Target, a phage tail assembly protein from Acinetobacter: MNAKTKEISLTQGFTRGELKITTITLQRPNTGHCRGLNLKDVLSFEINALAVLLPRITQPSMTSQDVYELELMDTLKIAEAITGFLENTESSPSV
Starting design, an 82-residue minibinder: DIIIYIQILFSLFKLFFQSPDDAKALEQLLKILKELIEQAEKEIEDDDDDDDEDREALKAILRILKKLERIVEKKIKKIKKQ

Predicted complex (target, then binder):
């Protein structure tokens, strides 16, 4: 099955108003989501690139500030999910 | 130190995407990945504190390293098939 989304359970999560968000759904990124970004920075998980990308592909939508304030473990969980999308992609970045 | 592992992990992703069709470079990257995986596995095994946040982070890093290893291996096989 070709998964287009991945649900992630965050350890610390982030706050939206009075709500603490600990579950997000991450969409498989496409080239439109990466518009204006250096693809190599996105795929190496550079934090400024993630701060632009994650608002575009998360539900509930994160802000850039939410990304910069992520606990390290939560950043790793997001990186693991993105890496999972890459694992199921056949050499797409080179074409 | 878990931050060092994270920095190395993201640097390895950067190296992978800088050398997408170079089998020699990918084989060198694969060697580094295998050594880092072995080191991380040894550190997890040697740590008897199962509730340690650093241990859980290291386990997550290990899962990511193993996924990258598989990605690199598949890329090398694809290049050598041509």
């Amino acid at each position: 099955m070709n998964a287009k989304t991945k649900e992630i359970s965050l350890t610390q999560g982030f706050t939206r108003g009075e709500l603490k968000i600990t579950t997000i759904t991450l969409q498989r990124p496409n080239t439109g989501h990466c518009r204006g970004l250096n693809l190599k920075d996105v795929l190496s998980f550079e934090i400024n690139a993630l701060a632009v990308l994650l608002p575009r592909i998360t539900q509930p939508s994160m802000t850039s500030q939410d990304v910069y304030e992520l606990e390290l473990m939560d950043t790793l969980k997001i990186a693991e999910a993105i890496t999972g999308f890459l694992e199921n992609t056949e050499s797409s970045p080179s074409v | 130190d878990i931050i060092i592992y994270i920095q190395i992990l993201f640097s390895l992703f950067k190296l992978f995407f800088q050398s997408p069709d170079d089998a020699k470079a990918l084989e060198q990257l694969l060697k580094i990945l295998k050594e880092l995986i072995e080191q991380a596995e040894k550190e997890i095994e040697d740590d008897d504190d199962d509730d340690d946040e650093d241990r859980e982070a290291l386990k997550a890093i290990l899962r990511i390293l193993k996924k990258l290893e598989r990605i690199v291996e598949k890329k090398i096989k694809k290049i050598k098939k041509q």

The target site combined a greasy surface with a charged one. Its helices supplied L39, K40, L43, S44, L72, M73, T75, L76, K77, A79, E80, T83, G84, L86 and E87, and its loops supplied T11, F45, E71, S91, S94 and V95. Leucines, M73 and F45 offered hydrophobic contact, while E71, E80 and E87 offered negative charge. The starting design had no confidently modelled placement on this surface. All structures and binding effects described here were computed, and none was tested by experiment.

The first variant carried F13L in helix 1 and R63M in helix 3 of the binder. No dependable contacts could be assigned to F13 or R63 beforehand. The pair was predicted to be deleterious relative to the starting design, which remained the working design. L13 and M63 had no reliable placement either, so the contacts offer no explanation.

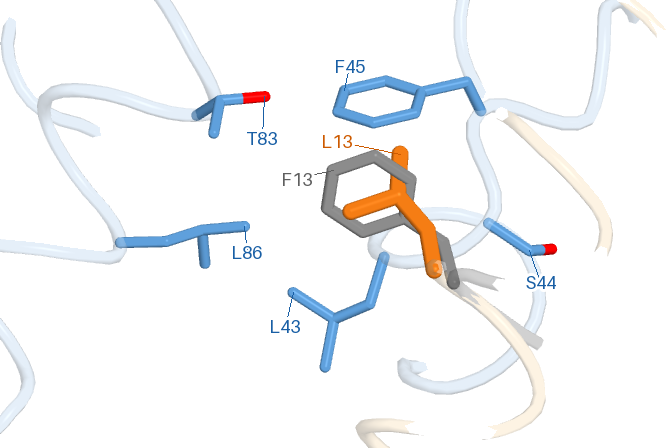
Close-up of F13L, with the old side chain in gray, the new one in orange and target residues L43, S44, F45, T83 and L86 in blue. Only one of the repeated predictions is pictured each time, with dashes for its possible hydrogen bonds; the description keeps to bonds found in a majority of the models.

The next variant combined Q7K in helix 1 with A57M and A60I in helix 3. None of the three original residues had a dependable position against the target. The combination was computed to be strongly favorable and became the working design. M57 now lay against L72, M73 and L76 of the target, and I60 against L76, K77 and E80, while K7 had no lasting contact. The larger hydrophobic side chains probably covered greasy surface that alanine was too small to reach, though the three substitutions were not separated.

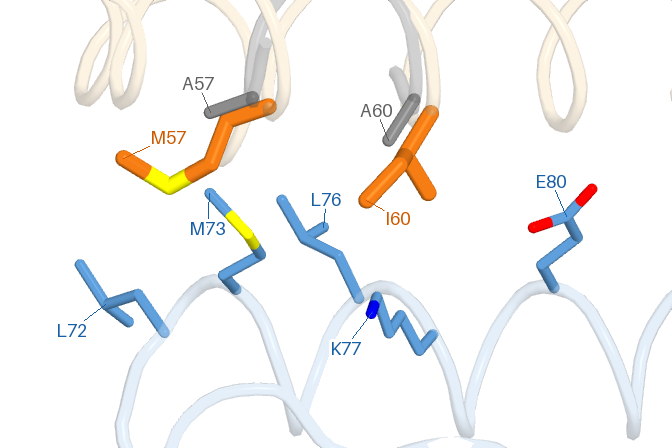
Close-up of A57M and A60I near target residues L72, M73, L76, K77 and E80.

Three helix 3 substitutions followed: I60K, I61L and K74Y. In the working design, I60 rested on L76, K77 and E80, I61 touched L76, and K74 made only marginal contact with E87. The variant was expected to reduce affinity greatly, and the working design was kept. The confident placement was lost, so no new contacts can be described. One plausible contributor is I60K, which put a charged side chain where a hydrophobic one had met L76.

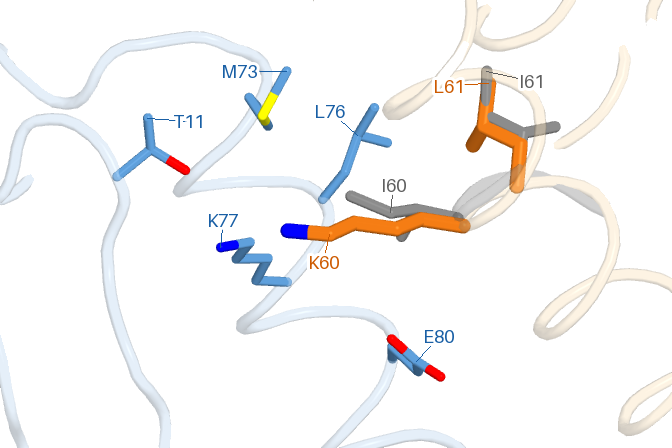
Close-up of I60K and I61L, with the variant laid onto the earlier design's pose, near target residues T11, M73, L76, K77 and E80.

K14R and F17Q in helix 1 were then combined with I64L in helix 3. K14 had been in contact with S44, F17 with L43 and L86, and I64 with A79 and E80. The calculation strongly disfavored this variant, and the working design was unchanged. Again the model gave no trustworthy placement. Replacing F17 with polar glutamine may have cost hydrophobic contact with the two leucines, but the shares of the other two substitutions are unknown.

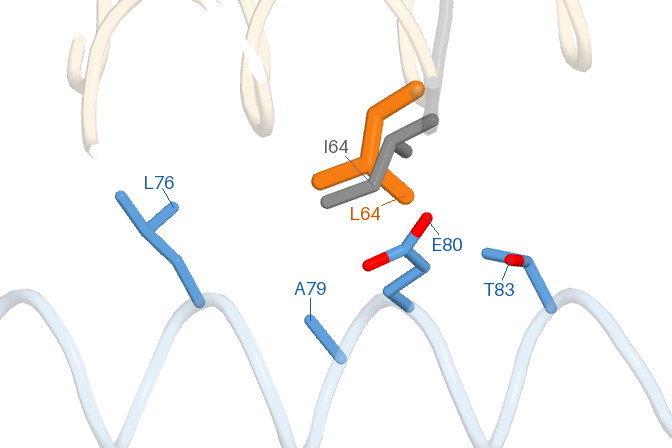
Close-up of I64L near target residues L76, A79, E80 and T83.

The next pair was F10W in helix 1 and I60L in helix 3. F10 had touched F45, and I60 had covered L76, K77 and E80. Together they were predicted to be highly deleterious, and the working design stayed in place. Yet W10 kept F45 and added L76 and A79, and L60 retained all three of the contacts made by I60. Elsewhere, K67 gained contact with E80 while I64 lost A79. These changes do not account for so large a penalty.

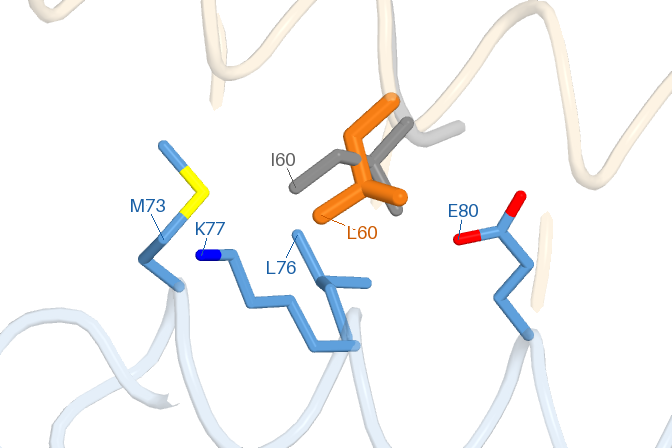
Close-up of I60L near target residues M73, L76, K77 and E80.

E56V and R70L, both in helix 3, were tested next. E56 had lain against M73, and R70 had formed a salt bridge with E87. The variant was computed to be far less favorable than the working design, which was retained. V56 still met M73, but L70 kept only a slight contact with E87. Leucine cannot pair with a negative charge, so the lost salt bridge is a likely contributor.

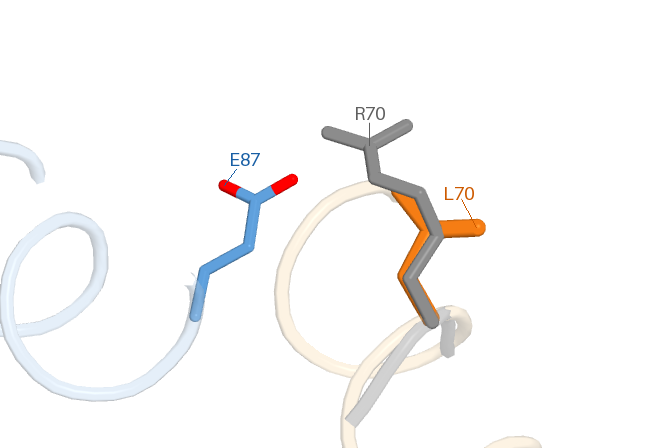
Close-up of R70L near target residue E87.

Another variant brought together L9R and F17W in helix 1 and R63K in helix 3. L9 had made a marginal contact with L76, F17 had bridged L43 and L86, and R63 had both touched E80 and formed a salt bridge with it. A large loss of affinity was predicted, leaving the working design as it was. The whole pose shifted. R9 hydrogen-bonded to the backbone of S44, W17 moved to K40, and K63 still touched E80 but without the salt bridge. I6 lost L76, F10 and F13 both lost F45, and binder E53 came close to target E71, a pairing of like charges. F13 gained K40 and K67 gained E80. The lost hydrophobic contacts may explain part of the result, but no single substitution can be blamed.

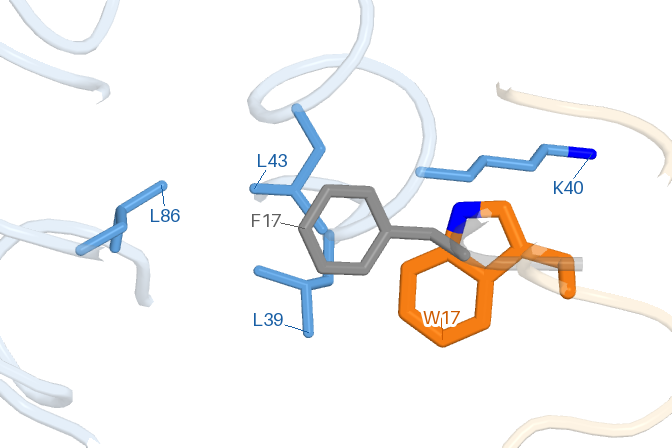
Close-up of F17W near target residues L39, K40, L43 and L86.

F17M in helix 1 was next paired with E53R in helix 3. F17 had rested on L43 and L86, and E53 on M73. This variant was predicted to be beneficial by a clear margin, and it became the working design. M17 contacted K40 and L43, while R53 kept M73 and added a salt bridge with E71. Reversing the charge at position 53 plausibly helped by matching the target's acidic residue, although the contribution of F17M was not isolated.

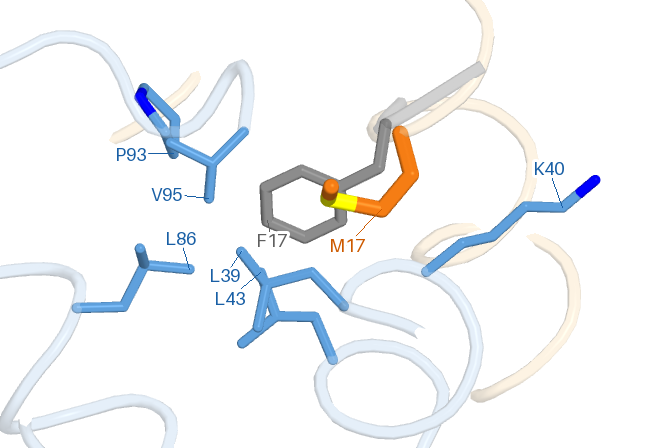
Close-up of F17M near target residues L39, K40, L43, L86, P93 and V95.

The variant that followed enlarged or altered three hydrophobic positions: F10Y in helix 1, with I60F and I64W in helix 3. In the new working design, F10 touched F45, I60 reached M73, L76, K77 and E80, and I64 reached L76, A79, E80 and T83. The calculation disfavored the combination heavily, so nothing was carried forward. No confident placement survived. The bulk of F60 and W64 may have been hard to fit where isoleucines had sat, but this remains a guess without a usable pose.

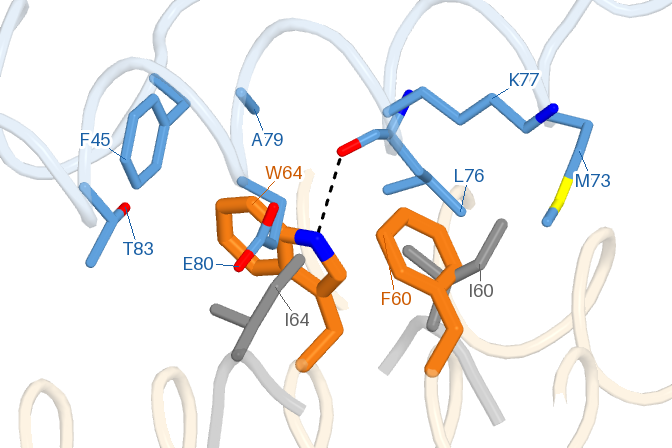
Close-up of I60F and I64W near target residues F45, M73, L76, K77, A79, E80 and T83.

F13Y and K14N in helix 1 were joined with K78H in helix 3. F13 had been surrounded by L43, S44, F45 and T83; K14 had met S44; and K78 had grazed E90, S91 and S92. The variant was expected to reduce affinity, and the working design held. Y13 kept S44 and F45 and formed a hydrogen bond to T83, but no longer met L43. N14 made only weak contact with K40 and S44, and H78 had none that lasted. The added hydrogen bond apparently did not make up for the contacts lost across the three positions.

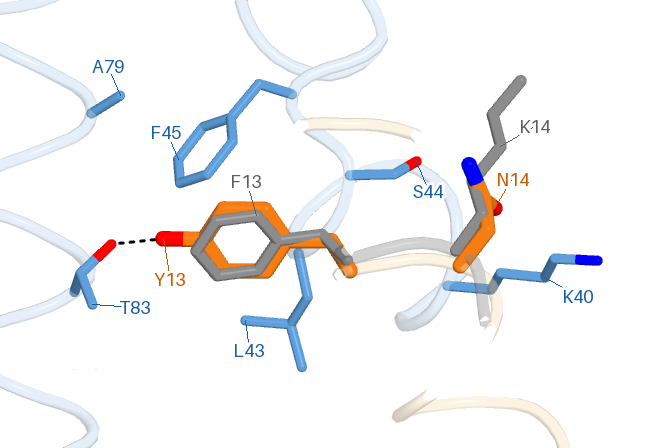
Close-up of F13Y and K14N near target residues K40, L43, S44, F45, A79 and T83.

Position 13 was changed again, as F13T, alongside F16M in helix 1 and K67A in helix 3. F13 had the four contacts just described, F16 touched P93, and K67 met T83, G84 and E87 while forming a salt bridge with E87. The outcome was computed to be markedly unfavorable, and the working design was kept. T13 hydrogen-bonded to the backbone of L43, M16 made slight contact with L86, and A67 scarcely reached T83 and E87. R70 gained contact with E87. Loss of aromatic bulk at 13 and of positive charge at 67 are both reasonable explanations, and the variant does not separate them.

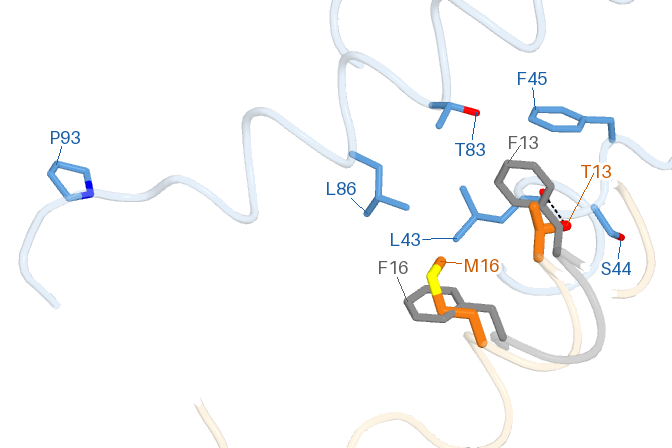
Close-up of F13T and F16M near target residues L43, S44, F45, T83, L86 and P93.

Three helix 1 substitutions came next: L9I, F16Y and Q18E. L9 had only a marginal contact with L76, F16 touched P93, and Q18 had a faint contact with K40. The set was predicted to be deleterious, and the working design did not change. I9 had no lasting contact, Y16 hydrogen-bonded to E90, and E18 remained weakly placed near K40. K67 also lost G84. These small shifts do not clearly explain the outcome.

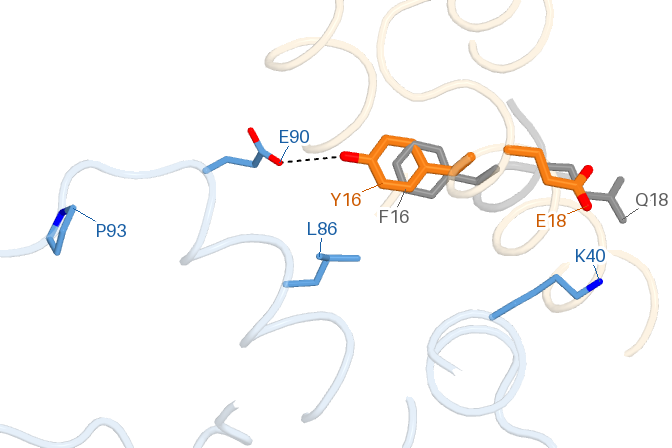
Close-up of F16Y and Q18E near target residues K40, L86, E90 and P93.

I6Y and F10V in helix 1 were then combined with K74R in helix 3. I6 had rested on L76, F10 on F45, and K74 had made slight contact with E87. The variant was expected to enhance affinity and replaced the working design. Y6 covered L72 as well as L76, and R74 hydrogen-bonded to the backbone of E87, while V10 kept only a weak contact with S44. The wider reach of the aromatic ring at position 6 probably helped, but the three effects were not resolved.

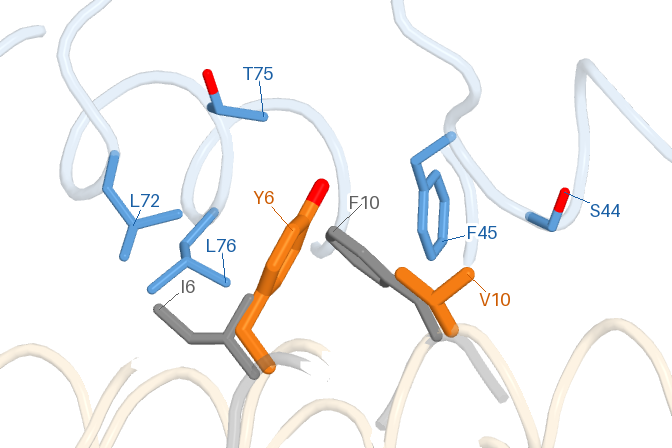
Close-up of I6Y and F10V near target residues S44, F45, L72, T75 and L76.

K14S in helix 1 and I60H in helix 3 formed the following variant. K14 had lain against S44, and I60 against L76, K77 and E80. The pair was computed to be unfavorable, and the working design remained. S14 only just reached S44. H60 kept K77 and hydrogen-bonded to E80, but no longer met L76. The more polar side chain may have given up useful hydrophobic contact there.

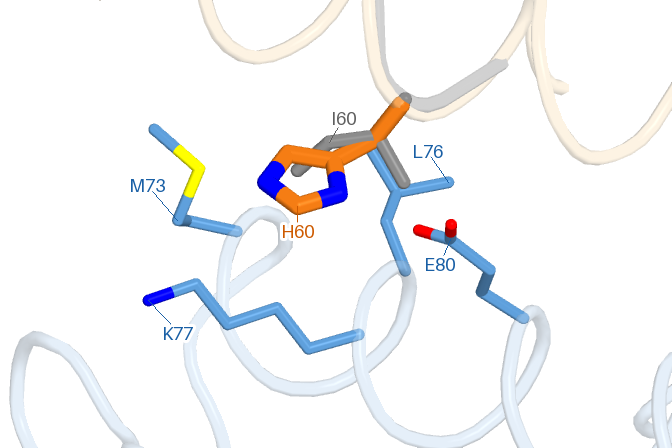
Close-up of I60H near target residues M73, L76, K77 and E80.

The next variant held F16H in helix 1 with M57I and L68H in helix 3. F16 now touched V95, M57 spanned L72, M73 and L76, and L68 had a slight contact with T83. A large reduction in affinity was predicted, and the working design was retained. H16 had no lasting contact, I57 kept only M73, and H68 still only grazed T83. Y6 lost L72, R53 lost M73 and I60 lost E80, against gains of S44 by V10, M73 by I60 and E80 by K67. The shorter isoleucine probably covered less of the hydrophobic patch than methionine, though the two histidines may also have contributed.

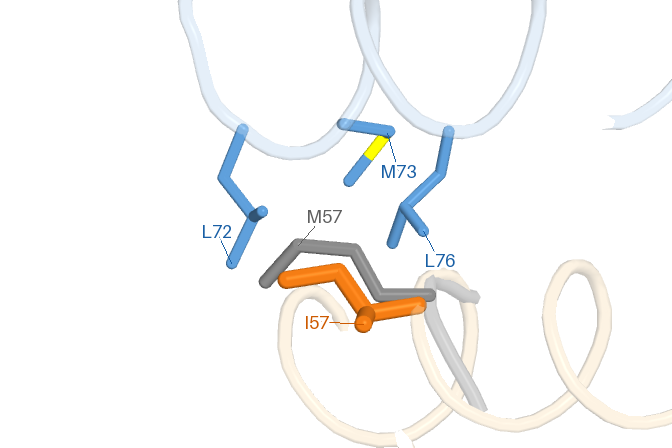
Close-up of M57I near target residues L72, M73 and L76.

R63W and R74F, both in helix 3, were made together. R63 had touched E80 and formed a salt bridge with it, and R74 had hydrogen-bonded to the backbone of E87. The calculation strongly disfavored the variant, and the working design stood. Neither new residue had a confident placement. Exchanging two positive charges for aromatic rings beside an acidic surface is a likely cause.

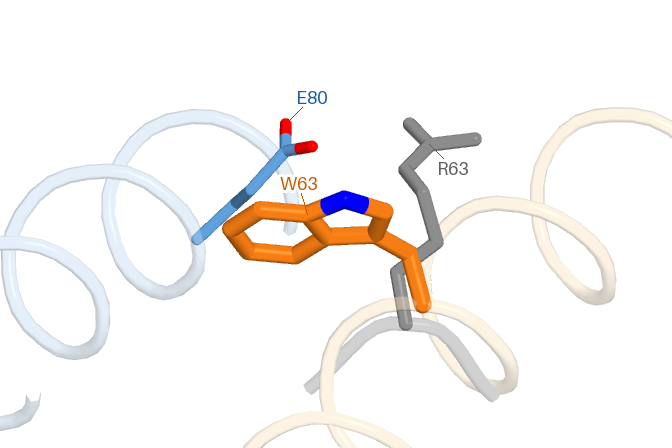
Close-up of R63W near target residue E80.

The best design overall was therefore the variant that introduced I6Y, F10V and K74R. Relative to the starting design it carried I6Y, Q7K, F10V, F17M, E53R, A57M, A60I and K74R, and it was predicted to be far better, with a confident interface.

Final design: DIIIYYKILVSLFKLFMQSPDDAKALEQLLKILKELIEQAEKEIEDDDDDDDRDREMLKIILRILKKLERIVERKIKKIKKQ

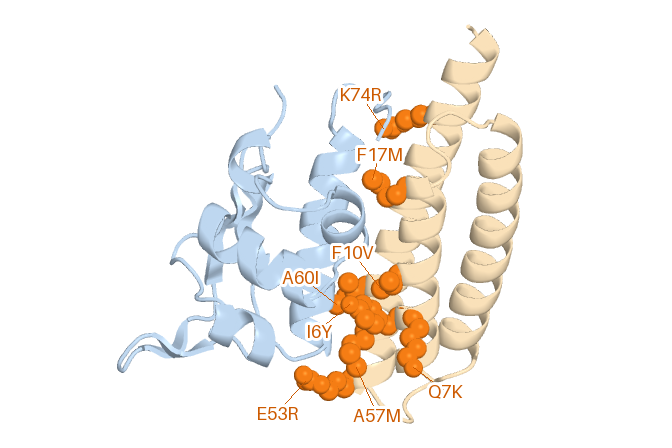
The whole final complex, with the target in pale blue, the binder in pale orange and the side chains that differ from the start shown as orange spheres.

The predictions favor a binder that presents a hydrophobic face and a positively charged edge. In helix 3, M57 and I60 covered the patch around L72, M73 and L76, with I61 and I64 extending it. Every replacement tried for I60 (lysine, leucine, phenylalanine and histidine) fell in a losing variant, which favors keeping isoleucine, although even leucine with its contacts intact did not escape. In helix 1, Y6 suited L72 and L76, F13 suited the pocket formed by L43, S44, F45 and T83, and M17 lay along L39, K40, L43 and V95.

The acidic residues E71, E80 and E87 called for positive charge, supplied by R53, R63, K67 and R70, with R74 adding a hydrogen bond to the backbone of E87. The predictions advise against neutral replacements at 63, 67 and 70, against polar or smaller residues at 13, and against aromatic ones at 74. Changes at K14 and F16 also appeared only in losing variants. Since every variant combined substitutions, these preferences describe positions seen in company, and none was proved alone.